Engineer: An aspartate at the very end of the chain marks this site on the target, an NFACT RNA-binding domain-containing protein from Acidobacteriota. The binder is a nanobody, and numbering is sequential along each chain.

Target: MKQTDYHIFRVGDWEVVVGKTALANDQLSIKTGKPKDFWFHIAGMPGSHVIARHPEHPDSCPREIRRVAAGLAAYFSKARKGGTCTVHWTTCSQVKKRPGAPAGQVVLKKFDVMKVKPLDPQALED

Starting binder: QVQLQESGGGLVQAGGSLRLSCAASGNTFGTKQMGWYRQAPGKEREFVAAIYRSGFTLYADSVKGRFTISRDNAKNTVYLQMNSLKPEDTAVYYCASLSNGYWGQGTQVTVSS

Predicted complex (target, then binder):
């Protein structure tokens, strides 16, 4: 995974990764993301794919980590300057790419929704 | 190198309060995410709270509303104010700078019922 194609954030003991391009989103969601990694995307519009992962305990993503990842998904979308947005979240095991689909386009077998404001990534800078 | 030294642990009755301090030595304190983690006997270390250079904070679900993380960059110190303490909060509390991989030695907090 090329570092220049992704934003990477340390959020507590979790890692949150944001794809910068349609091809990076495909790589992240379909190749790099492990089945239990958590996946986030703005509802109903184009935006980055966002993965939250933990090297030791990926099975349960804490609420605060989900809020940050969803906030980044809203920020890296056309909803950036809006207020509260709806974000879809699921595990990578539920994210599928149909043969021949355009880069960045996936289908979700199952997902949940959450409402968040866009989170400016500058808040998470070291 | 950065060294982290926790203090302020002790024995306290349920419902009580305690403030932990973490003094950092070295030149990189003000530019790094700082956090608190804890480890109870027989359990794995778990995330408690984090604070970023920007002042943005995160809390574990189990402590949100009861614990407050803060920082004083002039003193190179991070604090954890723990209110409404419960026996389940009993643990060794560790200060950490995860971007640098530095951990303190820990301070014991024991909450009696």
């Amino acid at each position: 995974m090329k570092q220049t194609d992704y934003h990477i954030f340390r959020v507590g003991d979790w890692e949150v990764v944001v794809g910068k391009t349609a091809l990076a989103n495909d790589q992240l969601s379909i190749k790099t993301g492990k089945p239990k990694d958590f996946w986030f995307h703005i509802a109903g519009m184009p935006g980055s794919h966002v993965i939250a992962r933990h090297p030791e305990h990926p099975d349960s993503c804490p609420r605060e980590i989900r809020r940050v990842a969803a906030g980044l998904a809203a920020y890296f979308s056309k909803a950036r300057k809006g207020g509260t947005c709806t974000v879809h979240w699921t595990t990578c095991s539920q994210v599928k790419k149909r043969p021949g689909a355009p880069a960045g386009q996936v289908v979700l077998k199952k997902f949940d929704v959450m409402k968040v404001k866009p989170l400016d990534p500058q808040a998470l800078e070291d | 190198q950065v060294q982290l030294q926790e203090s302020g642990g002790g024995l306290v009755q349920a419902g009580g309060s305690l403030r932990l301090s973490c003094a950092a030595s070295g030149n990189t304190f003000g530019t790094k995410q700082m956090g608190w983690y804890r480890q109870a006997p027989g359990k794995e270390r778990e995330f408690v709270a984090a604070i970023y250079r920007s002042g943005f904070t995160l809390y574990a679900d189990s402590v949100k509303g009861r614990f407050t993380i803060s920082r004083d960059n002039a003193k190179n110190t991070v604090y954890l104010q723990m209110n409404s303490l419960k026996p389940e909060d009993t643990a060794v509390y560790y200060c950490a700078s995860l971007s640098n991989g530095y951990w303190g030695q820990g301070t014991q907090v024991t909450v009696s019922s």

Analyst: That aspartate is the target's D126, and it lies against the binder's CDR1 and CDR2. All structures and binding outcomes here are computed, with nothing measured.

Engineer: Which way does K32E/F56N move binding?

Analyst: Sharply downward, by prediction. The binder's F56, in CDR2, rests against the target's V68, L119, A123 and L124, while K32 in CDR1 grazes D126. The variant has no reliable modelled placement. A small polar asparagine probably suits that hydrophobic patch poorly, though the glutamate may contribute.

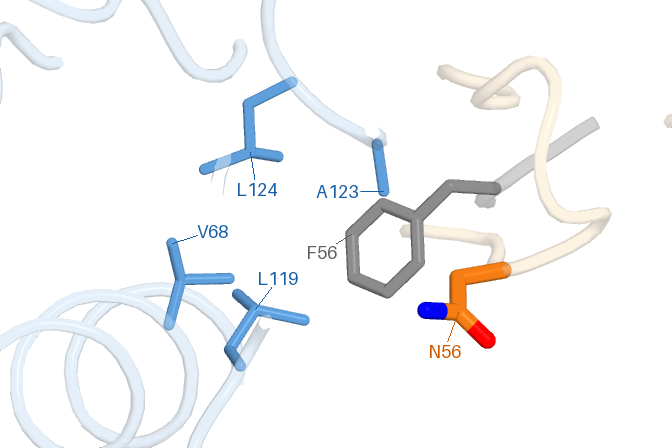
F56N is shown with the target's V68, L119, A123 and L124, with the old side chain gray, the new one orange and target residues blue. Dashes in these pictures mark polar contacts in a single prediction; only those that persist from model to model count as bonds in the text.

Engineer: Does Y52W/F56L gain or lose affinity?

Analyst: It is predicted to lose a great deal. In CDR2, Y52 hydrogen-bonds to the target's R10 backbone and touches L124. Tryptophan gives up that bond and meets V11 and L124. Leucine at 56 only brushes A123 and L124, so poorer coverage of the patch may be responsible.

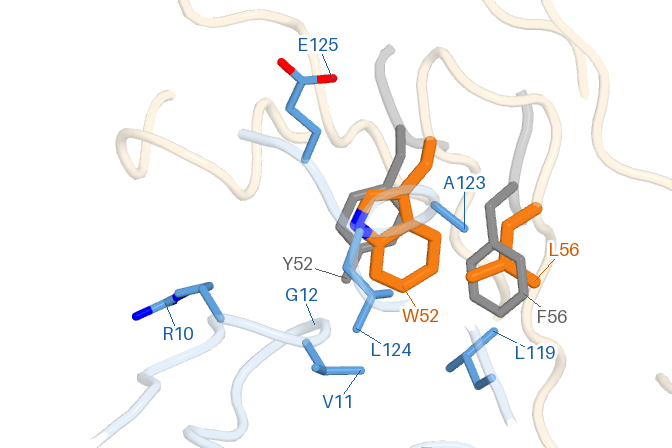
Y52W/F56L is shown with the target's R10, V11, G12, L119 and A123 through E125.

Engineer: Is Y59V/L98R predicted to bind more strongly?

Analyst: Yes, and it becomes the working design. In CDR3, L98 hardly reaches the target's G12 and D13, whereas arginine forms a salt bridge with D13, despite the positive R10 nearby. At 59 in CDR2, a backbone hydrogen bond to the target's E64 fades to slight contact. The binder's framework also trades salt bridges, losing K64's with E64 and gaining D61's with R63. Neither swap is isolated.

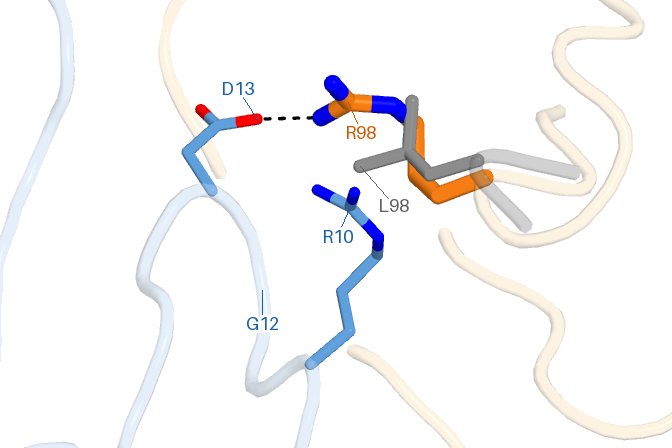
L98R is shown with the target's R10, G12 and D13.

Engineer: How does binding shift with Y52F/R98I?

Analyst: Upward in the prediction, so both swaps join Y59V in the working design. F52 lacks tyrosine's bond to the target's R10 but lies against V11 and L124. I98 exchanges the D13 salt bridge and the like charge near R10 for contact with G12, and the binder's K64 regains its bridge to E64. Apparently neither lost polar interaction is essential.

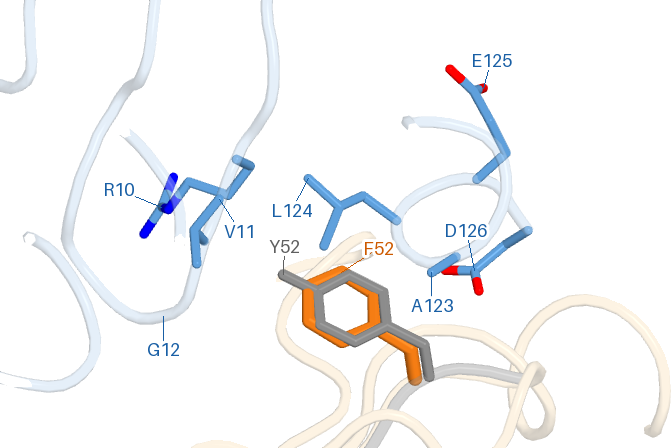
Y52F is shown with the target's R10 through G12 and A123 through D126.

Engineer: In which direction does L58P take binding?

Analyst: Downward, as modelled. L58 in CDR2 touches the target's V11 and E64, and proline keeps only V11. The binder's F56 also loses L119, suggesting that proline's constrained backbone disturbs its neighbours.

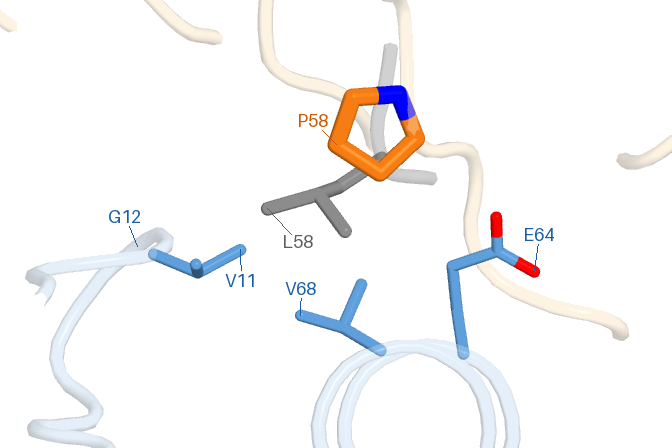
L58P is shown with the target's V11, G12, E64 and V68.

Engineer: Is F52V/S99E a gain or a loss?

Analyst: A large predicted loss. Valine removes the ring lying against the target's V11 and L124, and glutamate adds negative charge in CDR3, where serine skims D126. Either could matter, and there is no dependable modelled complex to inspect.

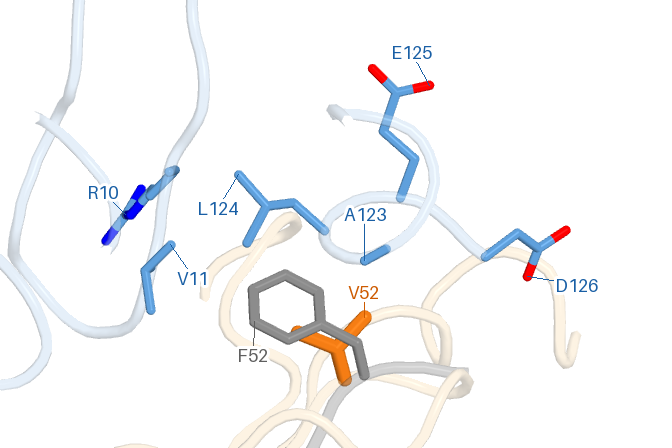
F52V is shown with the target's R10, V11 and A123 through D126.

Engineer: Should F52N/V59Y bind more strongly?

Analyst: No, it is expected to bind far more weakly. N52 hydrogen-bonds to the target's A123 backbone and touches D126, but leaves V11 and L124. The binder's R53, S54 and F56 lose contacts too. Position 59 only grazes E64 with either residue, so the missing ring at 52 seems the likelier cause.

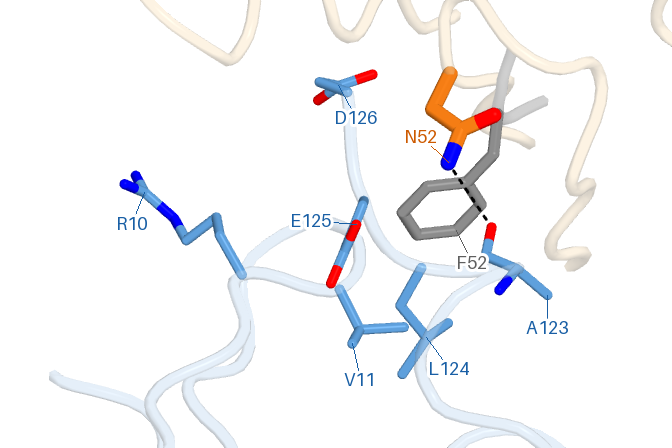
F52N is shown with the target's R10, V11 and A123 through D126.

Engineer: Does binding shift with K32L/F56M?

Analyst: It shifts downward in the model. Methionine retains the target's L119, A123 and L124 but misses V68, perhaps an imperfect substitute for a flat ring. L32 has less contact with D126 than lysine has, and the binder's Q33 loses its backbone bond there.

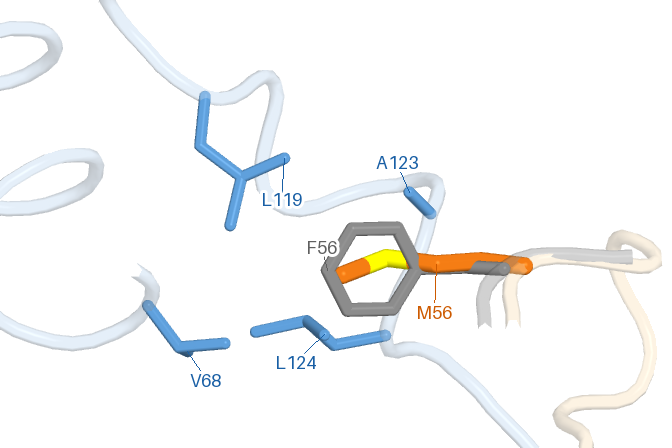
F56M is shown with the target's V68, L119, A123 and L124.

Engineer: Where does Q33R/F52N send binding?

Analyst: Steeply down, by prediction, with no trustworthy bound arrangement. Q33 in CDR1 normally hydrogen-bonds to the target's backbone at R10 and G12, where a longer, charged arginine might fit badly. But F52N also features in the previous large predicted drop, so arginine's share is unclear.

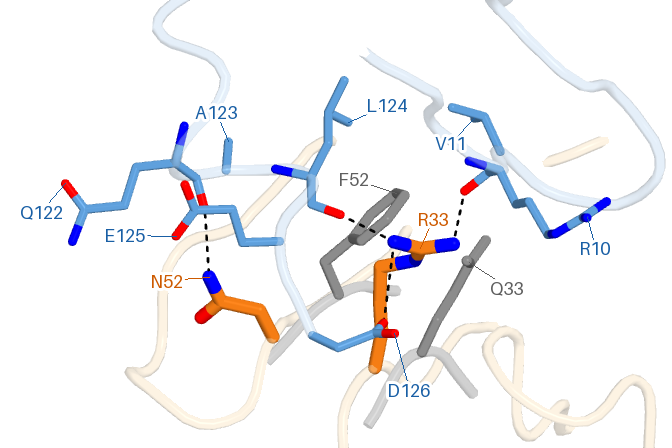
Q33R/F52N is shown with the target's R10, V11 and Q122 through D126.

Engineer: Does S99D gain or lose affinity?

Analyst: Neither, as predicted affinity stays about level. A faint touch on the target's D126 becomes a faint touch on R10, without a salt bridge. The binder's Q33, F52 and R53 lose some contacts, which the outcome does not reflect. The working design keeps serine.

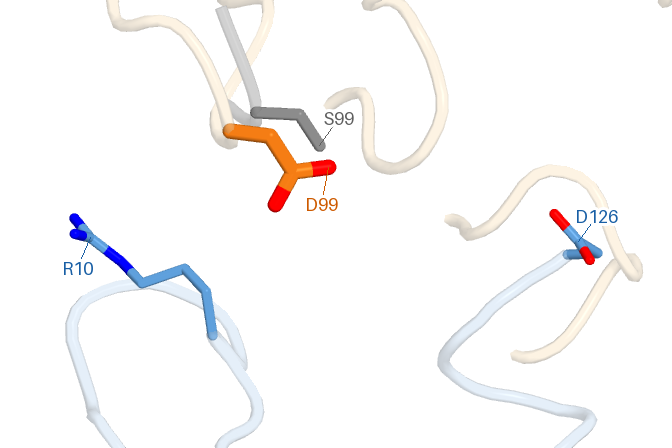
S99D is shown with the target's R10 and D126.

Engineer: Is stronger binding expected from F52G/L58F?

Analyst: No, much weaker binding is expected, and the variant cannot be placed with confidence. Both original binder residues touch the target's V11. Glycine presumably leaves a gap beside V11 and L124 that a ring at 58 does not make up for, though that ring could itself interfere.

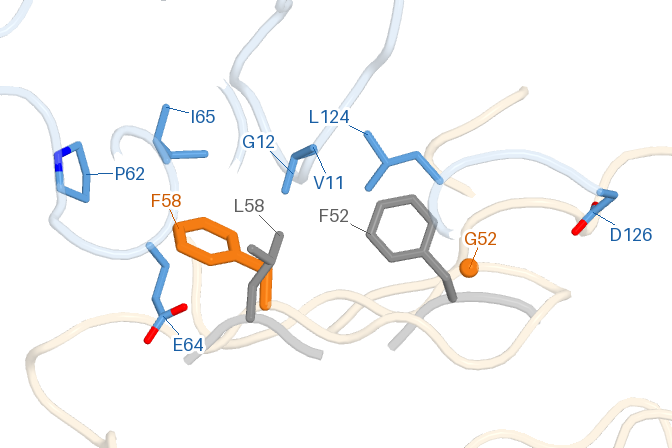
F52G/L58F is shown with the target's V11, G12, P62, E64, I65, L124 and D126.

Engineer: What shift, if any, comes with S99W?

Analyst: A predicted shift upward, and the working design takes the swap. Where serine merely skims the target's D126, tryptophan lies against R10, D13 and W14 and hydrogen-bonds to the G12 backbone. The binder's I98 also reaches D13. The large ring plausibly covers surface that serine and aspartate leave unused, outweighing lost polar contacts from the binder's Y37, E44 and K64.

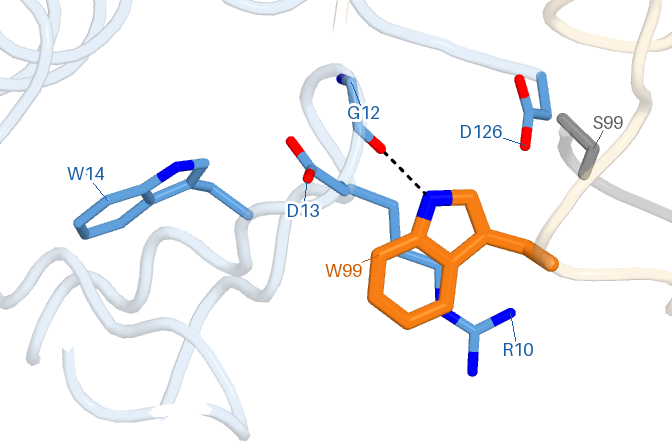
S99W is shown with the target's R10, G12, D13, W14 and D126.

Engineer: Which way does binding go with K32G/F56I?

Analyst: Far downward, as computed. Isoleucine loses the target's V68 and only brushes L119, A123 and L124, so hydrophobicity alone seems insufficient. Position 32 grazes D126 before and after, but the binder's Q33 and R53 lose their hydrogen bonds to it. Either swap might be unsettling those loops.

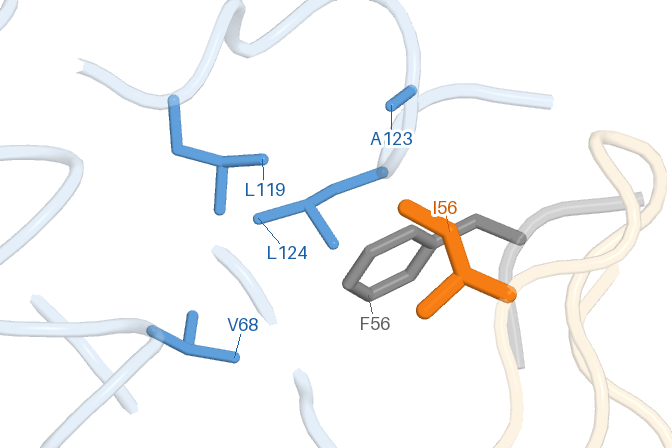
F56I is shown with the target's V68, L119, A123 and L124.

Engineer: Does affinity rise or fall with T31G/S54E?

Analyst: It is predicted to fall heavily. S54 in CDR2 sits against the target's A123 and hydrogen-bonds to its backbone. Glutamate loses both interactions and just reaches Q122, and its charge may be unwelcome near E125 and D126. Position 31 in CDR1 keeps its slight contact with D126.

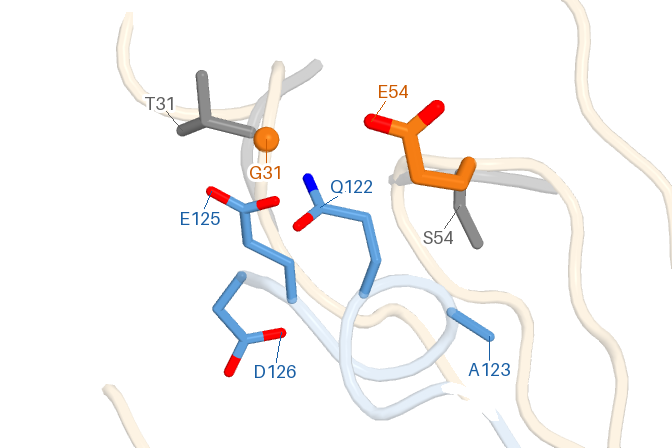
T31G/S54E is shown with the target's Q122, A123, E125 and D126.

Engineer: Is T31E predicted to bind more tightly?

Analyst: No, more weakly. Both residues scarcely meet the target's D126, so direct contacts explain little. Elsewhere, the binder's R53 loses its bond to D126, and L58 and D61 lose interactions with E64. Repulsion from the target's acidic end is one possibility.

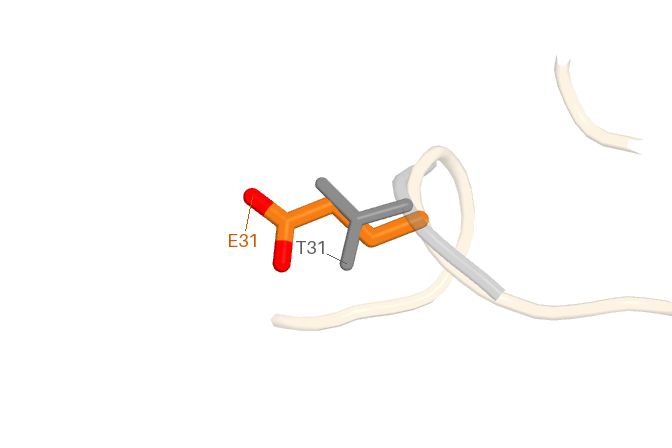
T31E is shown with no target residue close enough to be drawn.

Engineer: How does F52I shift binding?

Analyst: Strongly downward in the prediction. Isoleucine keeps the target's L124 but loses V11. The binder's Q33 and F56 pick up V11, while Q33 and R53 lose their bonds to D126. Since this swap stands alone, it is the clearest sign that the ring at 52 matters, perhaps by organizing its neighbours.

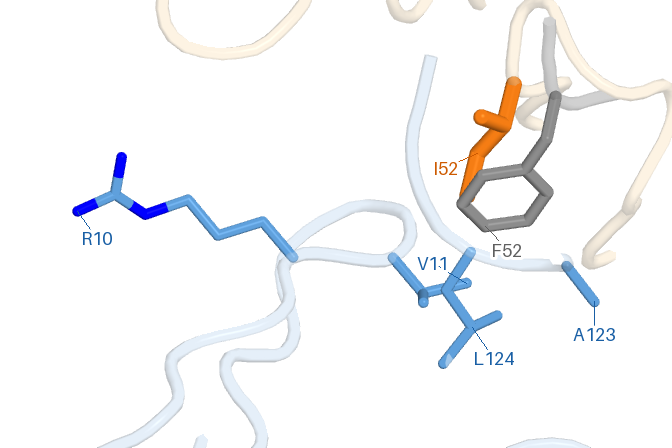
F52I is shown with the target's R10, V11, A123 and L124.

Engineer: In what direction does T31V/S54A move binding?

Analyst: Downward, as modelled. Alanine lacks serine's hydroxyl, loses the bond to the target's A123 and only skims E125. V31 has no consistent target contact, and the binder's R53 loses its bond to D126. The missing hydroxyl at 54 is a plausible cause, though not isolated.

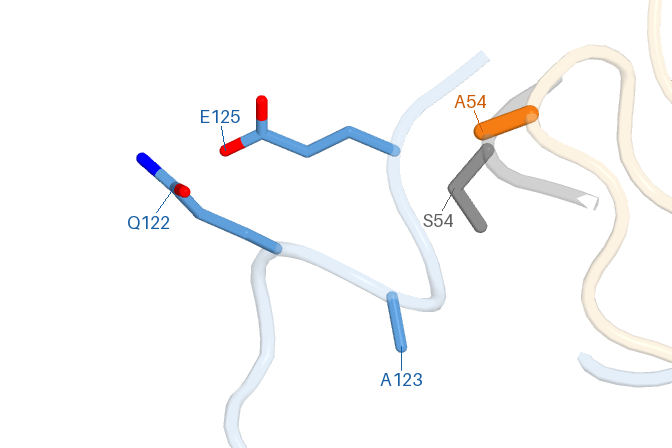
S54A is shown with the target's Q122, A123 and E125.

Engineer: Which design is best overall?

Analyst: The one carrying Y52F/Y59V/L98I/S99W relative to the start. It is predicted to bind far better than the starting nanobody, with a confidently modelled interface.

Final binder: QVQLQESGGGLVQAGGSLRLSCAASGNTFGTKQMGWYRQAPGKEREFVAAIFRSGFTLVADSVKGRFTISRDNAKNTVYLQMNSLKPEDTAVYYCASIWNGYWGQGTQVTVSS

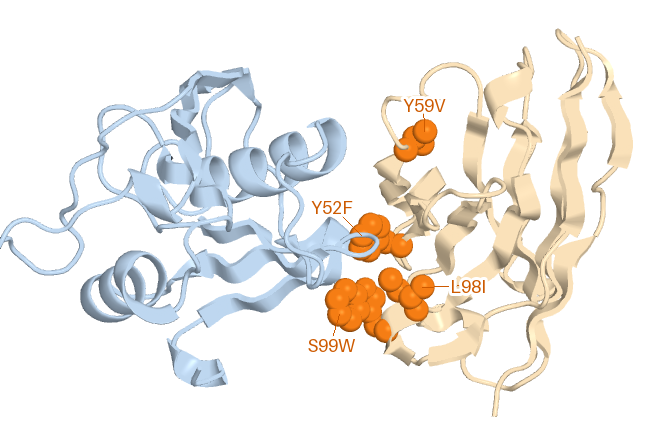
The whole final complex is shown with the target pale blue, the binder pale orange and side chains that differ from the start as orange spheres.

Engineer: What does this target want from a binder?

Analyst: The predictions favor aromatic side chains at three binder positions: phenylalanine at 52 against the target's V11 and L124, phenylalanine at 56 across V68, L119, A123 and L124, and tryptophan at 99 against R10, D13 and W14. The case for 56 rests on paired swaps. Around these, the favored design keeps Q33, R53 and S54 hydrogen-bonding to the target's backbone, with L58 against V11 and I98 beside D13.

The predictions argue against non-aromatic replacements at 52 or 56, proline at 58 and glutamate at 31, and more tentatively against replacing the serine at 54. Despite the site's many charges, they favor well-fitted rings and backbone hydrogen bonds over added charge.